# A minibinder against a Bradyrhizobium methyltransferase

The target was a class I SAM-dependent methyltransferase, possibly a single domain of it, from an unclassified Bradyrhizobium.

Target sequence: MPSPDSAFDIVYCQLGLQFFADRPAALREMRRVLCSRGRLVLMVWCGIDRSPGFESLAKILERHIGPAAATIMRAPFGLADADELSRLVAAANFQDITVQRRVGAIEFPSVERFVSSYVAGSPLASHVSQASDAARQRLISDTNAALEPYVDSRGLSFPIAAHLLTATV

Starting binder, 79 residues: RVLFIHQVFGKIILIEVDAEDLSVEELEELYEDIVEYLENSEDPDLREIGKAMRNEPAAELDSPRKFKVNGFPVIVRVV

Co-folded model of the target and the binder:
């Protein structure tokens, strides 16, 4: 990070730690930029099984597009264990570590908008664009069917869970 | 001073806020207010950053952007 040592009182990393190739190094950087007695706040998704929309989309992507696409969709949920998260943070020399579960909702105007938003992501976009028109149509139709229970007059809404971790330097 | 870090699809969005003594609840509220500001910005690059923070496709910035949200000075970077 292009930030000086001890520049911040609080670092808030929302939905990012799971994407770092070297998570211990990322946490050391977060600690480096924090002042003494500074606070770390992390939020990472719980397991994909806690989010029906993403789990269904991952399965449907695997069926119609391929296993590489499914792996990409599942990757944001790869740091799902609260104990593993706590151990990583403790190993980076943070203290006073607490983990809480937070439950929220993923909301979109429609299932089609949900699918197009996540398919438009750079790695998924290449896999889906290489698929036949028939495969892309089946992706949409199967996802609509799977997520029908989560659609009402206000659009698509399904739950998602995250770990909220706080710690101090 | 507060640093928000958001990473999606290989890009890191850094948001610095000149604010003090915020609770977790206030941090969550400020985060949402910043994302809303970005999504509604007249700057199309900032609108793409706001979408990326909603877990949509990532965007780019060629230079840091500076503005205020709720009276707090804010700096946004993508690395």
């Amino acid at each position: 990070m292009p930030s000086p040592d001890s520049a911040f009182d609080i670092v808030y990393c929302q939905l990012g730690l799971q994407f770092f190739a070297d998570r211990p190094a990322a946490l050391r950087e977060m600690r480096r930029v924090l002042c003494s007695r500074g606070r770390l706040v992390l939020m990472v998704w719980c397991g994909i099984d806690r989010s029906p929309g993403f789990e269904s989309l991952a399965k449907i992507l695997e069926r119609h597009i391929g296993p590489a696409a499914a792996t990409i969709m599942r990757a944001p949920f790869g740091l799902a264990d609260a104990d593993e998260l706590s151990r990583l943070v403790a190993a980076a020399n943070f203290q006073d570590i607490t983990v809480q579960r937070r439950v929220g909702a993923i909301e979109f105007p429609s299932v089609e908008r949900f699918v197009s938003s996540y398919v438009a992501g750079s790695p998924l976009a290449s896999h889906v664009s290489q698929a036949s028109d028939a495969a892309r149509q089946r992706l949409i139709s199967d996802t609509n069917a799977a997520l029908e229970p989560y659609v009402d007059s206000r659009g698509l809404s399904f739950p998602i869970a995250a770990h909220l971790l706080t710690a101090t330097v | 001073r507060v640093l928000f870090i958001h990473q999606v699809f290989g890009k890191i969005i850094l948001i610095e806020v000149d604010a003090e003594d915020l609770s977790v609840e206030e941090l969550e509220e400020l985060y949402e207010d910043i994302v809303e500001y970005l999504e509604n910005s007249e700057d199309p690059d900032l609108r793409e950053i706001g979408k990326a923070m909603r877990n949509e496709p990532a965007a780019e910035l060629d230079s840091p952007r500076k503005f205020k949200v709720n009276g707090f000075p804010v700096i946004v970077r993508v690395v």

The site centred on a target strand running from Ile10 to Gln14, which paired with the binder's first strand. Around it lay the target's N-terminal loop, a patch containing Phe19 and Phe20, the helical stretch from Ser116 to Gly121, and a sheet surface bearing Val41, Met43 and Leu164 alongside Arg39 and Arg102.

All structures were computed and all outcomes came from scoring their interfaces, so nothing here was measured. Each mutant was compared with the reference, the best design up to that point.

## 1. Positions 6, 7, 9 and 31

This mutant had serine in place of His6, threonine in place of Gln7, glycine in place of Phe9 and phenylalanine in place of Tyr31. His6 and Gln7 had hydrogen-bonded to the target backbone at Gln14 and Phe19, respectively. Phe9 had covered target Gly121 and Pro123, and Tyr31 had met target Gln14.

The combination was predicted to be neutral and was not kept. Both hydrogen bonds and the Phe9 contacts vanished, suggesting that they contributed little, while Thr7 still touched target Phe20.

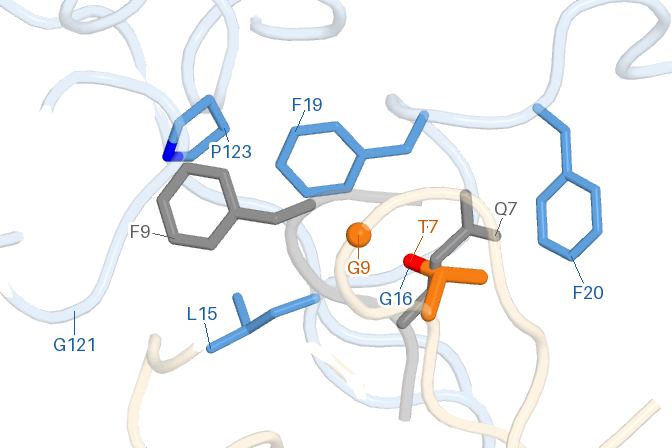
Threonine in place of Gln7 and glycine in place of Phe9 near target Phe19, Phe20 and Pro123, with old side chains gray, new ones orange and target residues blue. In every panel, a dashed line is a polar contact in that particular model; only those that persist from model to model count as bonds in the text.

## 2. Positions 24, 31 and 54

The edits were leucine in place of Val24, valine in place of Tyr31 and glycine in place of Arg54. Val24 had rested on target Leu164 and Tyr31 on Gln14, whereas Arg54 had only grazed Tyr118.

The mutant ranked about level with the reference, which stood. Leu24 also reached target Val41, but Val31 largely withdrew from Gln14, so a gain and a loss may have cancelled.

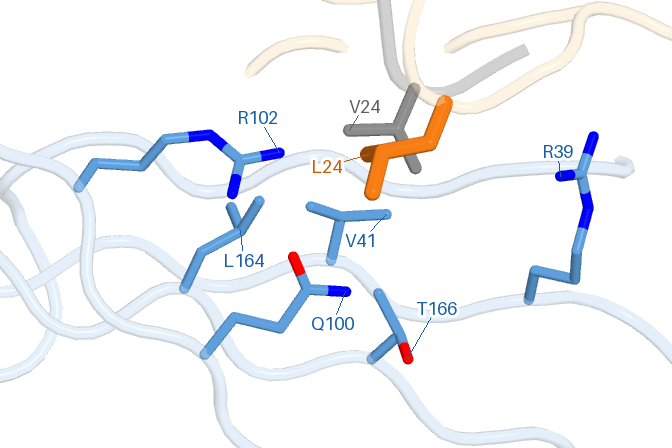
Leucine in place of Val24 near target Val41 and Leu164.

## 3. Positions 2, 16 and 27

Here the binder had leucine in place of Val2, alanine in place of Glu16 and aspartate in place of Leu27. Val2 had touched target Ile10, Glu16 had touched Phe8, and Leu27 had lain across Ile10 and Tyr12.

The mutant was predicted to bind more weakly and was set aside. Asp27 hydrogen-bonded to target Tyr12 but abandoned Ile10, while the other edited positions kept their partners. One hydrogen bond probably could not repay the cost of bringing a carboxylate onto a nonpolar surface.

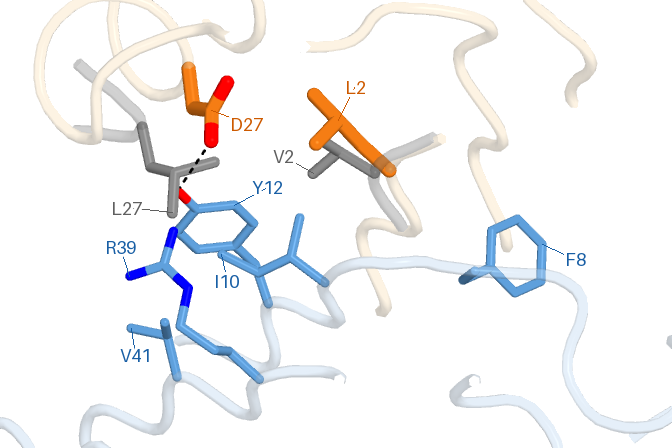
Aspartate in place of Leu27 and leucine in place of Val2 beside target Ile10 and Tyr12.

## 4. Positions 4, 22 and 27

This mutant carried isoleucine in place of Phe4, methionine in place of Leu22 and arginine in place of Leu27. Phe4 had leaned on target Tyr12, Leu27 on Ile10 and Tyr12, and the backbone of Leu22 had hydrogen-bonded to Arg39.

It ranked far worse and was dropped. Arg27 retained both partners but brought its positive charge close to target Arg39, and Met22 lost the hydrogen bond. Repulsion was a plausible cause, although Ile4 also offered Tyr12 a smaller surface.

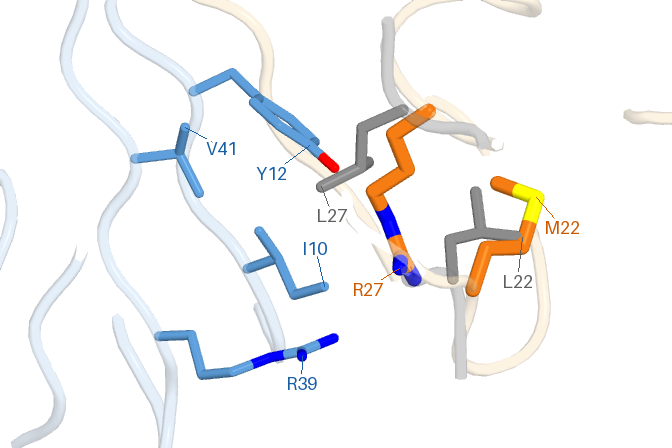
Arginine in place of Leu27 and methionine in place of Leu22 near target Ile10, Tyr12 and Arg39.

## 5. Positions 1, 7 and 9

The edits were glycine in place of Arg1, proline in place of Gln7 and glutamine in place of Phe9. Arg1 had touched target Phe8 and bonded through its backbone to Asp9 and Ile10. Gln7 had contacted target Phe19 and Phe20, and Phe9 had contacted Gly121 and Pro123.

This mutant was predicted to bind more tightly and became the reference. Gly1 preserved the backbone bonds, Pro7 settled against target Gly16 and Phe20, and Gln9 only brushed Pro123. The compact proline ring may have suited that nonpolar corner, and removing Arg1 may have relieved repulsion from target Arg39, but neither edit was tested alone.

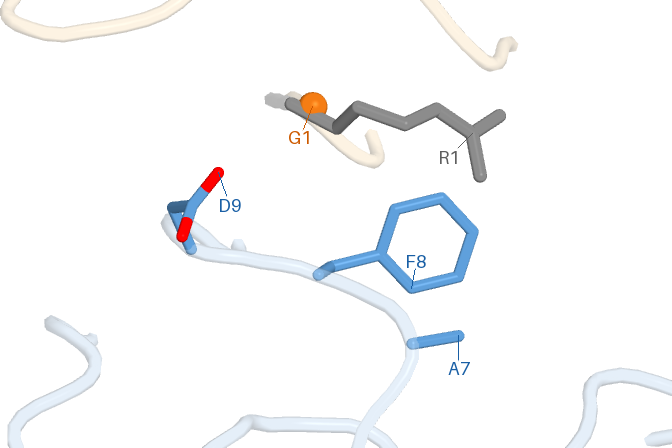
Glycine in place of Arg1 beside target Phe8 and Asp9.

## 6. Positions 2, 28 and 55

Next came arginine in place of Val2, arginine in place of Glu28 and aspartate in place of Asn55. Val2 had rested on target Ile10, Glu28 had touched Tyr12 and formed a salt bridge with Arg102, and Asn55 had made only glancing contacts.

The result was inferior by the score and was discarded. Arg2 formed a salt bridge with target Asp9 but also approached Arg39, and backbone bonds from binder Gly1 were lost, as was the bridge to Arg102. Added positive charge seemed ill suited to a surface flanked by arginines.

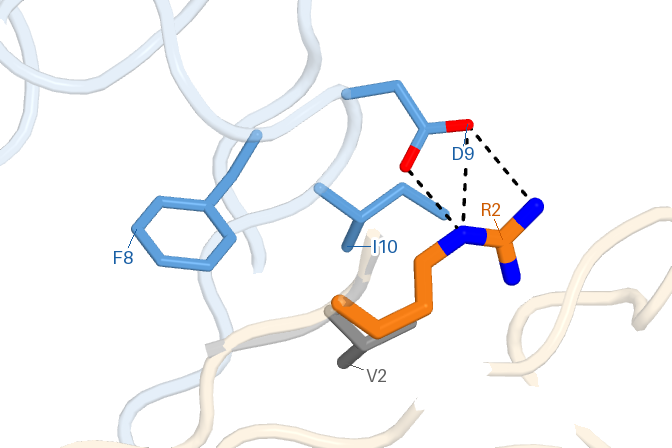
Arginine in place of Val2 beside target Asp9 and Ile10.

## 7. Positions 7, 16 and 24

This mutant had threonine in place of Pro7, isoleucine in place of Glu16 and methionine in place of Val24. The old residues had touched, in order, target Gly16 and Phe20, Phe8, and Val41 and Leu164.

It was expected to be a weaker binder, so the reference stayed. Ile16 and Met24 kept their partners, but Thr7 lost Phe20, and contacts with target Met1 and Pro2 thinned elsewhere. The loss of Phe20 was consistent with proline fitting better at position 7.

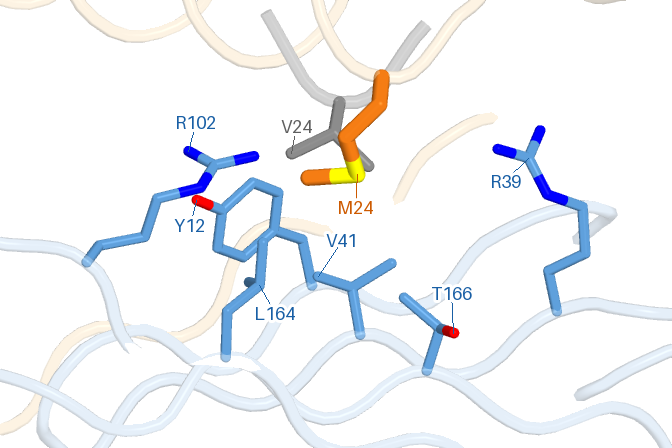
Methionine in place of Val24 near target Val41 and Leu164.

## 8. Positions 16, 56 and 79

The edits were lysine in place of Glu16, arginine in place of Glu56 and isoleucine in place of Val79, which had touched target Phe8, Phe19 and Pro2, respectively.

The ranking scarcely moved, and the reference was retained. Arg56 added a hydrogen bond to the backbone of target Leu15, and Ile79 reached Met1. Both charge reversals preserved their aromatic contacts, suggesting that the sign of the charge mattered little there.

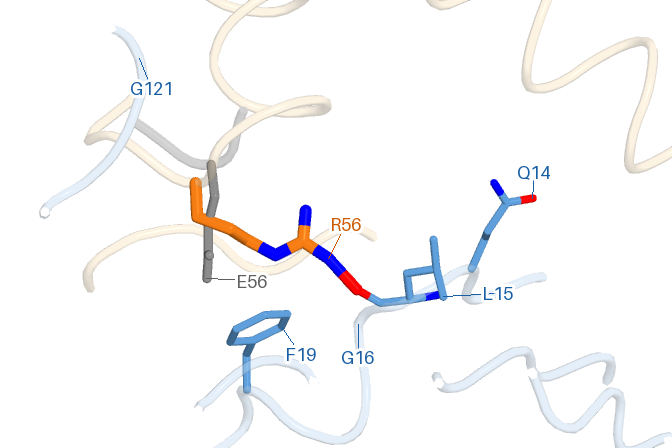
Arginine in place of Glu56 near target Leu15 and Phe19.

## 9. Positions 3, 28 and 31

Here the binder had tyrosine in place of Leu3, histidine in place of Glu28 and isoleucine in place of Tyr31. Leu3 had touched target Phe8 and Val11, Glu28 had engaged Tyr12 and Arg102, and Tyr31 had covered Tyr12 and Gln14.

The set was predicted to be deleterious and was rejected. Tyr3 gained target Met1, Val33 and a hydrogen bond to Ser3, but binder residues 27, 28 and 31 all loosened from Tyr12. Uncovering that ring, along with losing the salt bridge, probably outweighed the gains.

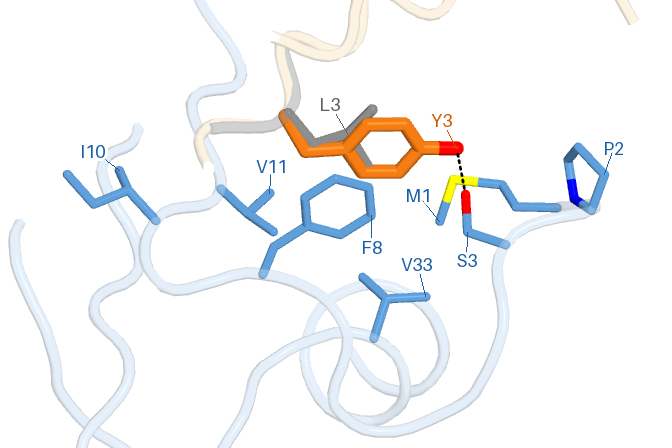
Tyrosine in place of Leu3 among target Met1, Ser3, Phe8, Val11 and Val33.

## 10. Positions 14, 27 and 57

This mutant carried glutamine in place of Leu14, methionine in place of Leu27 and tyrosine in place of Pro57. Leu14 had met target Met1 and Pro2, Leu27 had met Ile10 and Tyr12, and Pro57 had met Gly121.

Predicted binding was essentially unchanged, as was the reference. Gln14 and Tyr57 of the binder made only faint contacts, while Met27 traded target Tyr12 for Val41. Methionine apparently preserved the nonpolar character that aspartate and arginine had lacked.

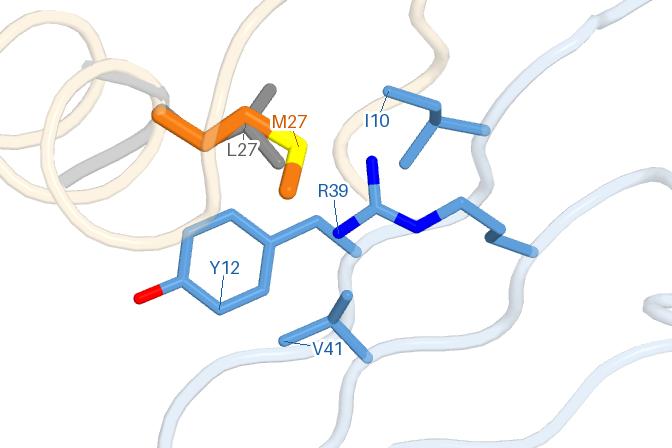
Methionine in place of Leu27 near target Ile10, Tyr12 and Val41.

## 11. Positions 3, 28 and 56

The edits were serine in place of Leu3, glutamine in place of Glu28 and aspartate in place of Glu56. Leu3 had touched target Phe8 and Val11, Glu28 had engaged Tyr12 and Arg102, and Glu56 had touched Phe19.

These were together predicted to be neutral and were not adopted. Binder Ser3 lost Val11 but kept its backbone pairing, Asp56 drew back from Phe19, and Gln28 stayed on Tyr12 without a salt bridge. At position 28, covering the ring appeared to matter more than carrying a negative charge.

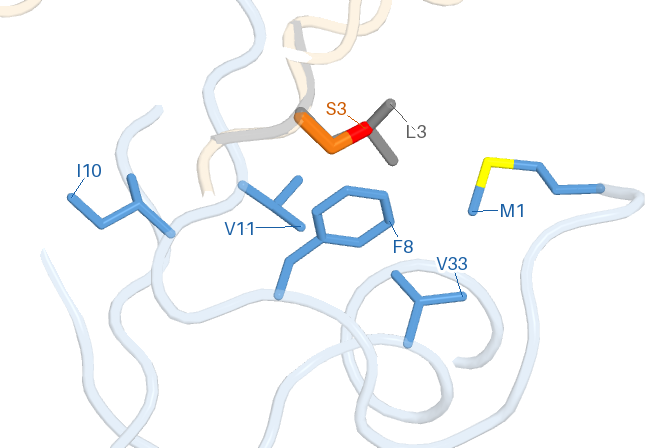
Serine in place of Leu3 near target Phe8 and Val11.

## 12. Positions 12, 28, 55 and 56

This mutant had valine in place of Ile12, leucine in place of Glu28, phenylalanine in place of Asn55 and phenylalanine in place of Glu56. Ile12 had touched target Phe20, Glu28 had engaged Tyr12 and Arg102, Asn55 had skimmed Ser117 and Gly121, and Glu56 had touched Phe19.

It was expected to be a stronger binder and became the reference. Leu28 spanned target Tyr12, Met43 and Leu164, while binder Glu25 took over the bridge to Arg102. Phe55 lay against target Phe108, Ser117, Tyr118 and Gly121, Phe56 stayed on Phe19, and Val12 receded from Phe20. Burial of more nonpolar surface was the likely benefit, though its division among the edits was unresolved.

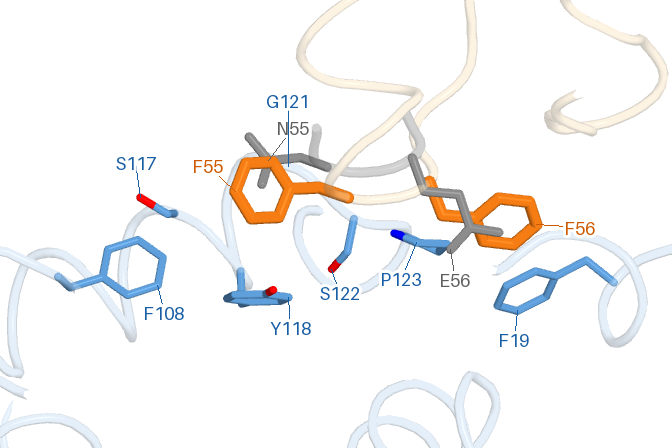
Phenylalanines in place of Asn55 and Glu56 near target Phe19, Phe108 and Tyr118.

## 13. Positions 5, 7, 24 and 31

The edits were phenylalanine in place of Ile5, tyrosine in place of Pro7, tyrosine in place of Val24 and histidine in place of Tyr31. Ile5 had sat among target Met1, Val11 and Met30, and Pro7 against Gly16, Phe19 and Phe20. Val24 had been only lightly engaged, and Tyr31 had covered target Tyr12 and Gln14.

The mutant ranked far worse and was abandoned. Phe5 exchanged target Val11 for Cys13 and Phe20, Tyr7 kept its partners, Tyr24 reached Leu164 and His31 hydrogen-bonded to Gln14, while binder Leu28 lost Met43. These contacts hardly explained so large a fall, though the bulky rings may have crowded the interface.

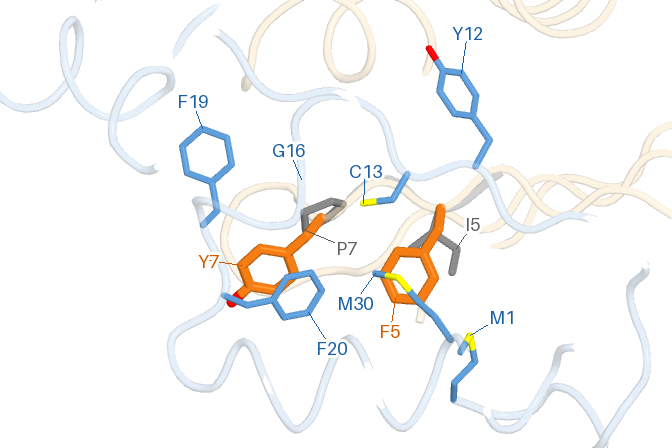
Phenylalanine in place of Ile5 and tyrosine in place of Pro7 near target Cys13, Phe19, Phe20 and Met30.

## 14. Positions 5, 22 and 56

Next came methionine in place of Ile5, lysine in place of Leu22 and leucine in place of Phe56. Ile5 had touched target Met1, Val11 and Met30, the Leu22 backbone had bonded to Arg39, and Phe56 had touched Phe19.

Predicted to bind more weakly, this mutant was not kept. Each edited position retained its partners, leaving the cause unclear. Methionine may have supported strand pairing less well than β-branched isoleucine, or lysine may have been unwelcome near Arg39.

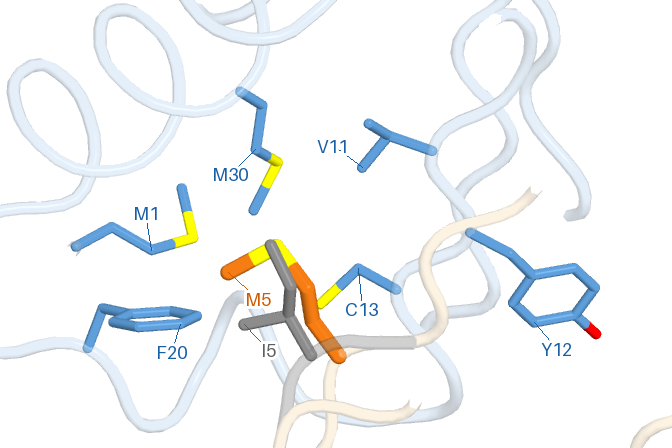
Methionine in place of Ile5 among target Met1, Val11 and Met30.

## 15. Positions 6, 22 and 27

This mutant carried phenylalanine in place of His6, methionine in place of Leu22 and methionine in place of Leu27. His6 had bonded to the backbone of target Gln14, Leu22 had bonded to Arg39, and Leu27 had spanned Ile10, Tyr12 and Val41.

It ranked alongside the reference without replacing it. Phe6 lay against target Gln14 and Leu15, and both methionines preserved the old contacts. The tolerance of Met22 here pointed to Arg27 or Ile4 as the likelier problem in mutant 4.

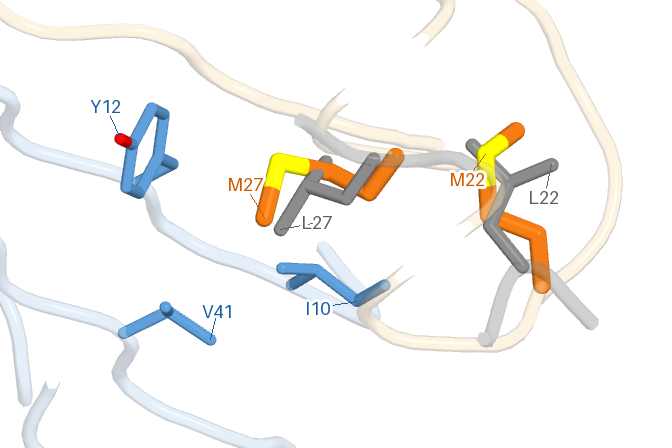
Methionines in place of Leu27 and Leu22, with target Ile10, Tyr12 and Val41.

## 16. Positions 23, 51 and 56

The edits were threonine in place of Ser23, arginine in place of Lys51 and glycine in place of Phe56. Of the old residues, only Phe56 had made steady contact, with target Phe19.

The mutant was superior by the score and became the reference. Arg51 hydrogen-bonded to the backbone of target Ser117, Thr23 stayed clear of the target, and Gly56 gave up Phe19. The new bond may have helped, or glycine may have relaxed its loop. A ring at position 56 was evidently dispensable.

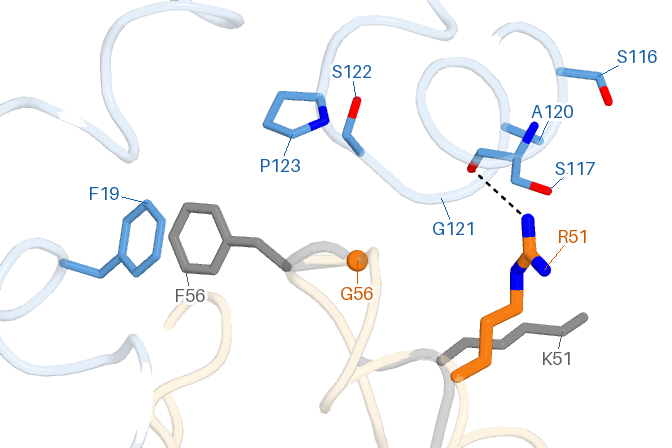
Glycine in place of Phe56 and arginine in place of Lys51 near target Phe19, Ser117 and Gly121.

## 17. Positions 14, 16 and 31

Here the binder had phenylalanine in place of Leu14, aspartate in place of Glu16 and tryptophan in place of Tyr31. Leu14 had touched target Met1 and Pro2, Glu16 had touched Phe8, and Tyr31 had covered Tyr12 and Gln14.

The edits were predicted to be neutral and were not carried forward. All three positions kept the same partners, so the larger rings seemed to find no further useful surface.

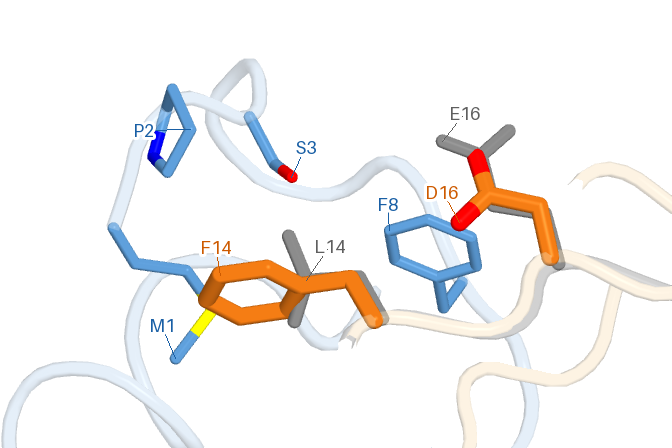
Phenylalanine in place of Leu14 and aspartate in place of Glu16 near target Met1, Pro2 and Phe8.

## The resulting design

Mutant 16, which inherited edits from mutants 5 and 12, was the overall best. It ranked far better than the starting binder, and its interface was predicted with confidence.

Final sequence: GVLFIHPVQGKVILIEVDAEDLTVEELLELYEDIVEYLENSEDPDLREIGRAMRFGPAAELDSPRKFKVNGFPVIVRVV

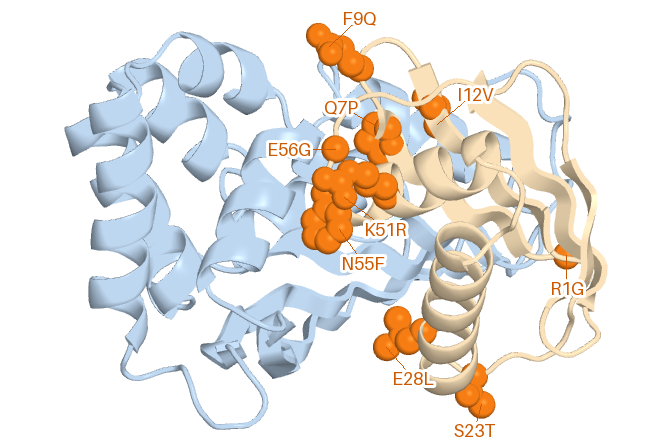
The final complex, with the target pale blue, the binder pale orange and side chains that differ from the start as orange spheres.

## What the target wanted from a binder

The predictions favored backbone pairing of binder residues 1, 3 and 5 with the target from Asp9 to Tyr12, with isoleucine at position 5 and a compact proline at 7 against target Phe20. On the binder's first helix, they favored leucine or methionine at 27 and leucine at 28, covering target Ile10, Tyr12, Val41, Met43 and Leu164, with Glu25 meeting Arg102. Tyrosine or tryptophan at 31 kept target Tyr12 covered. On the second helix, they favored Phe55 against target Phe108 and Tyr118, and Arg51 reaching the Ser117 backbone. Binder positions 6, 9 and 56 were comparatively permissive.

The predictions disfavored charge at binder position 27, positive side chains near target Arg39, uncovering target Tyr12, and bulky rings introduced together at 5, 7 and 24. Because edits always came in groups, each of these preferences remained an inference.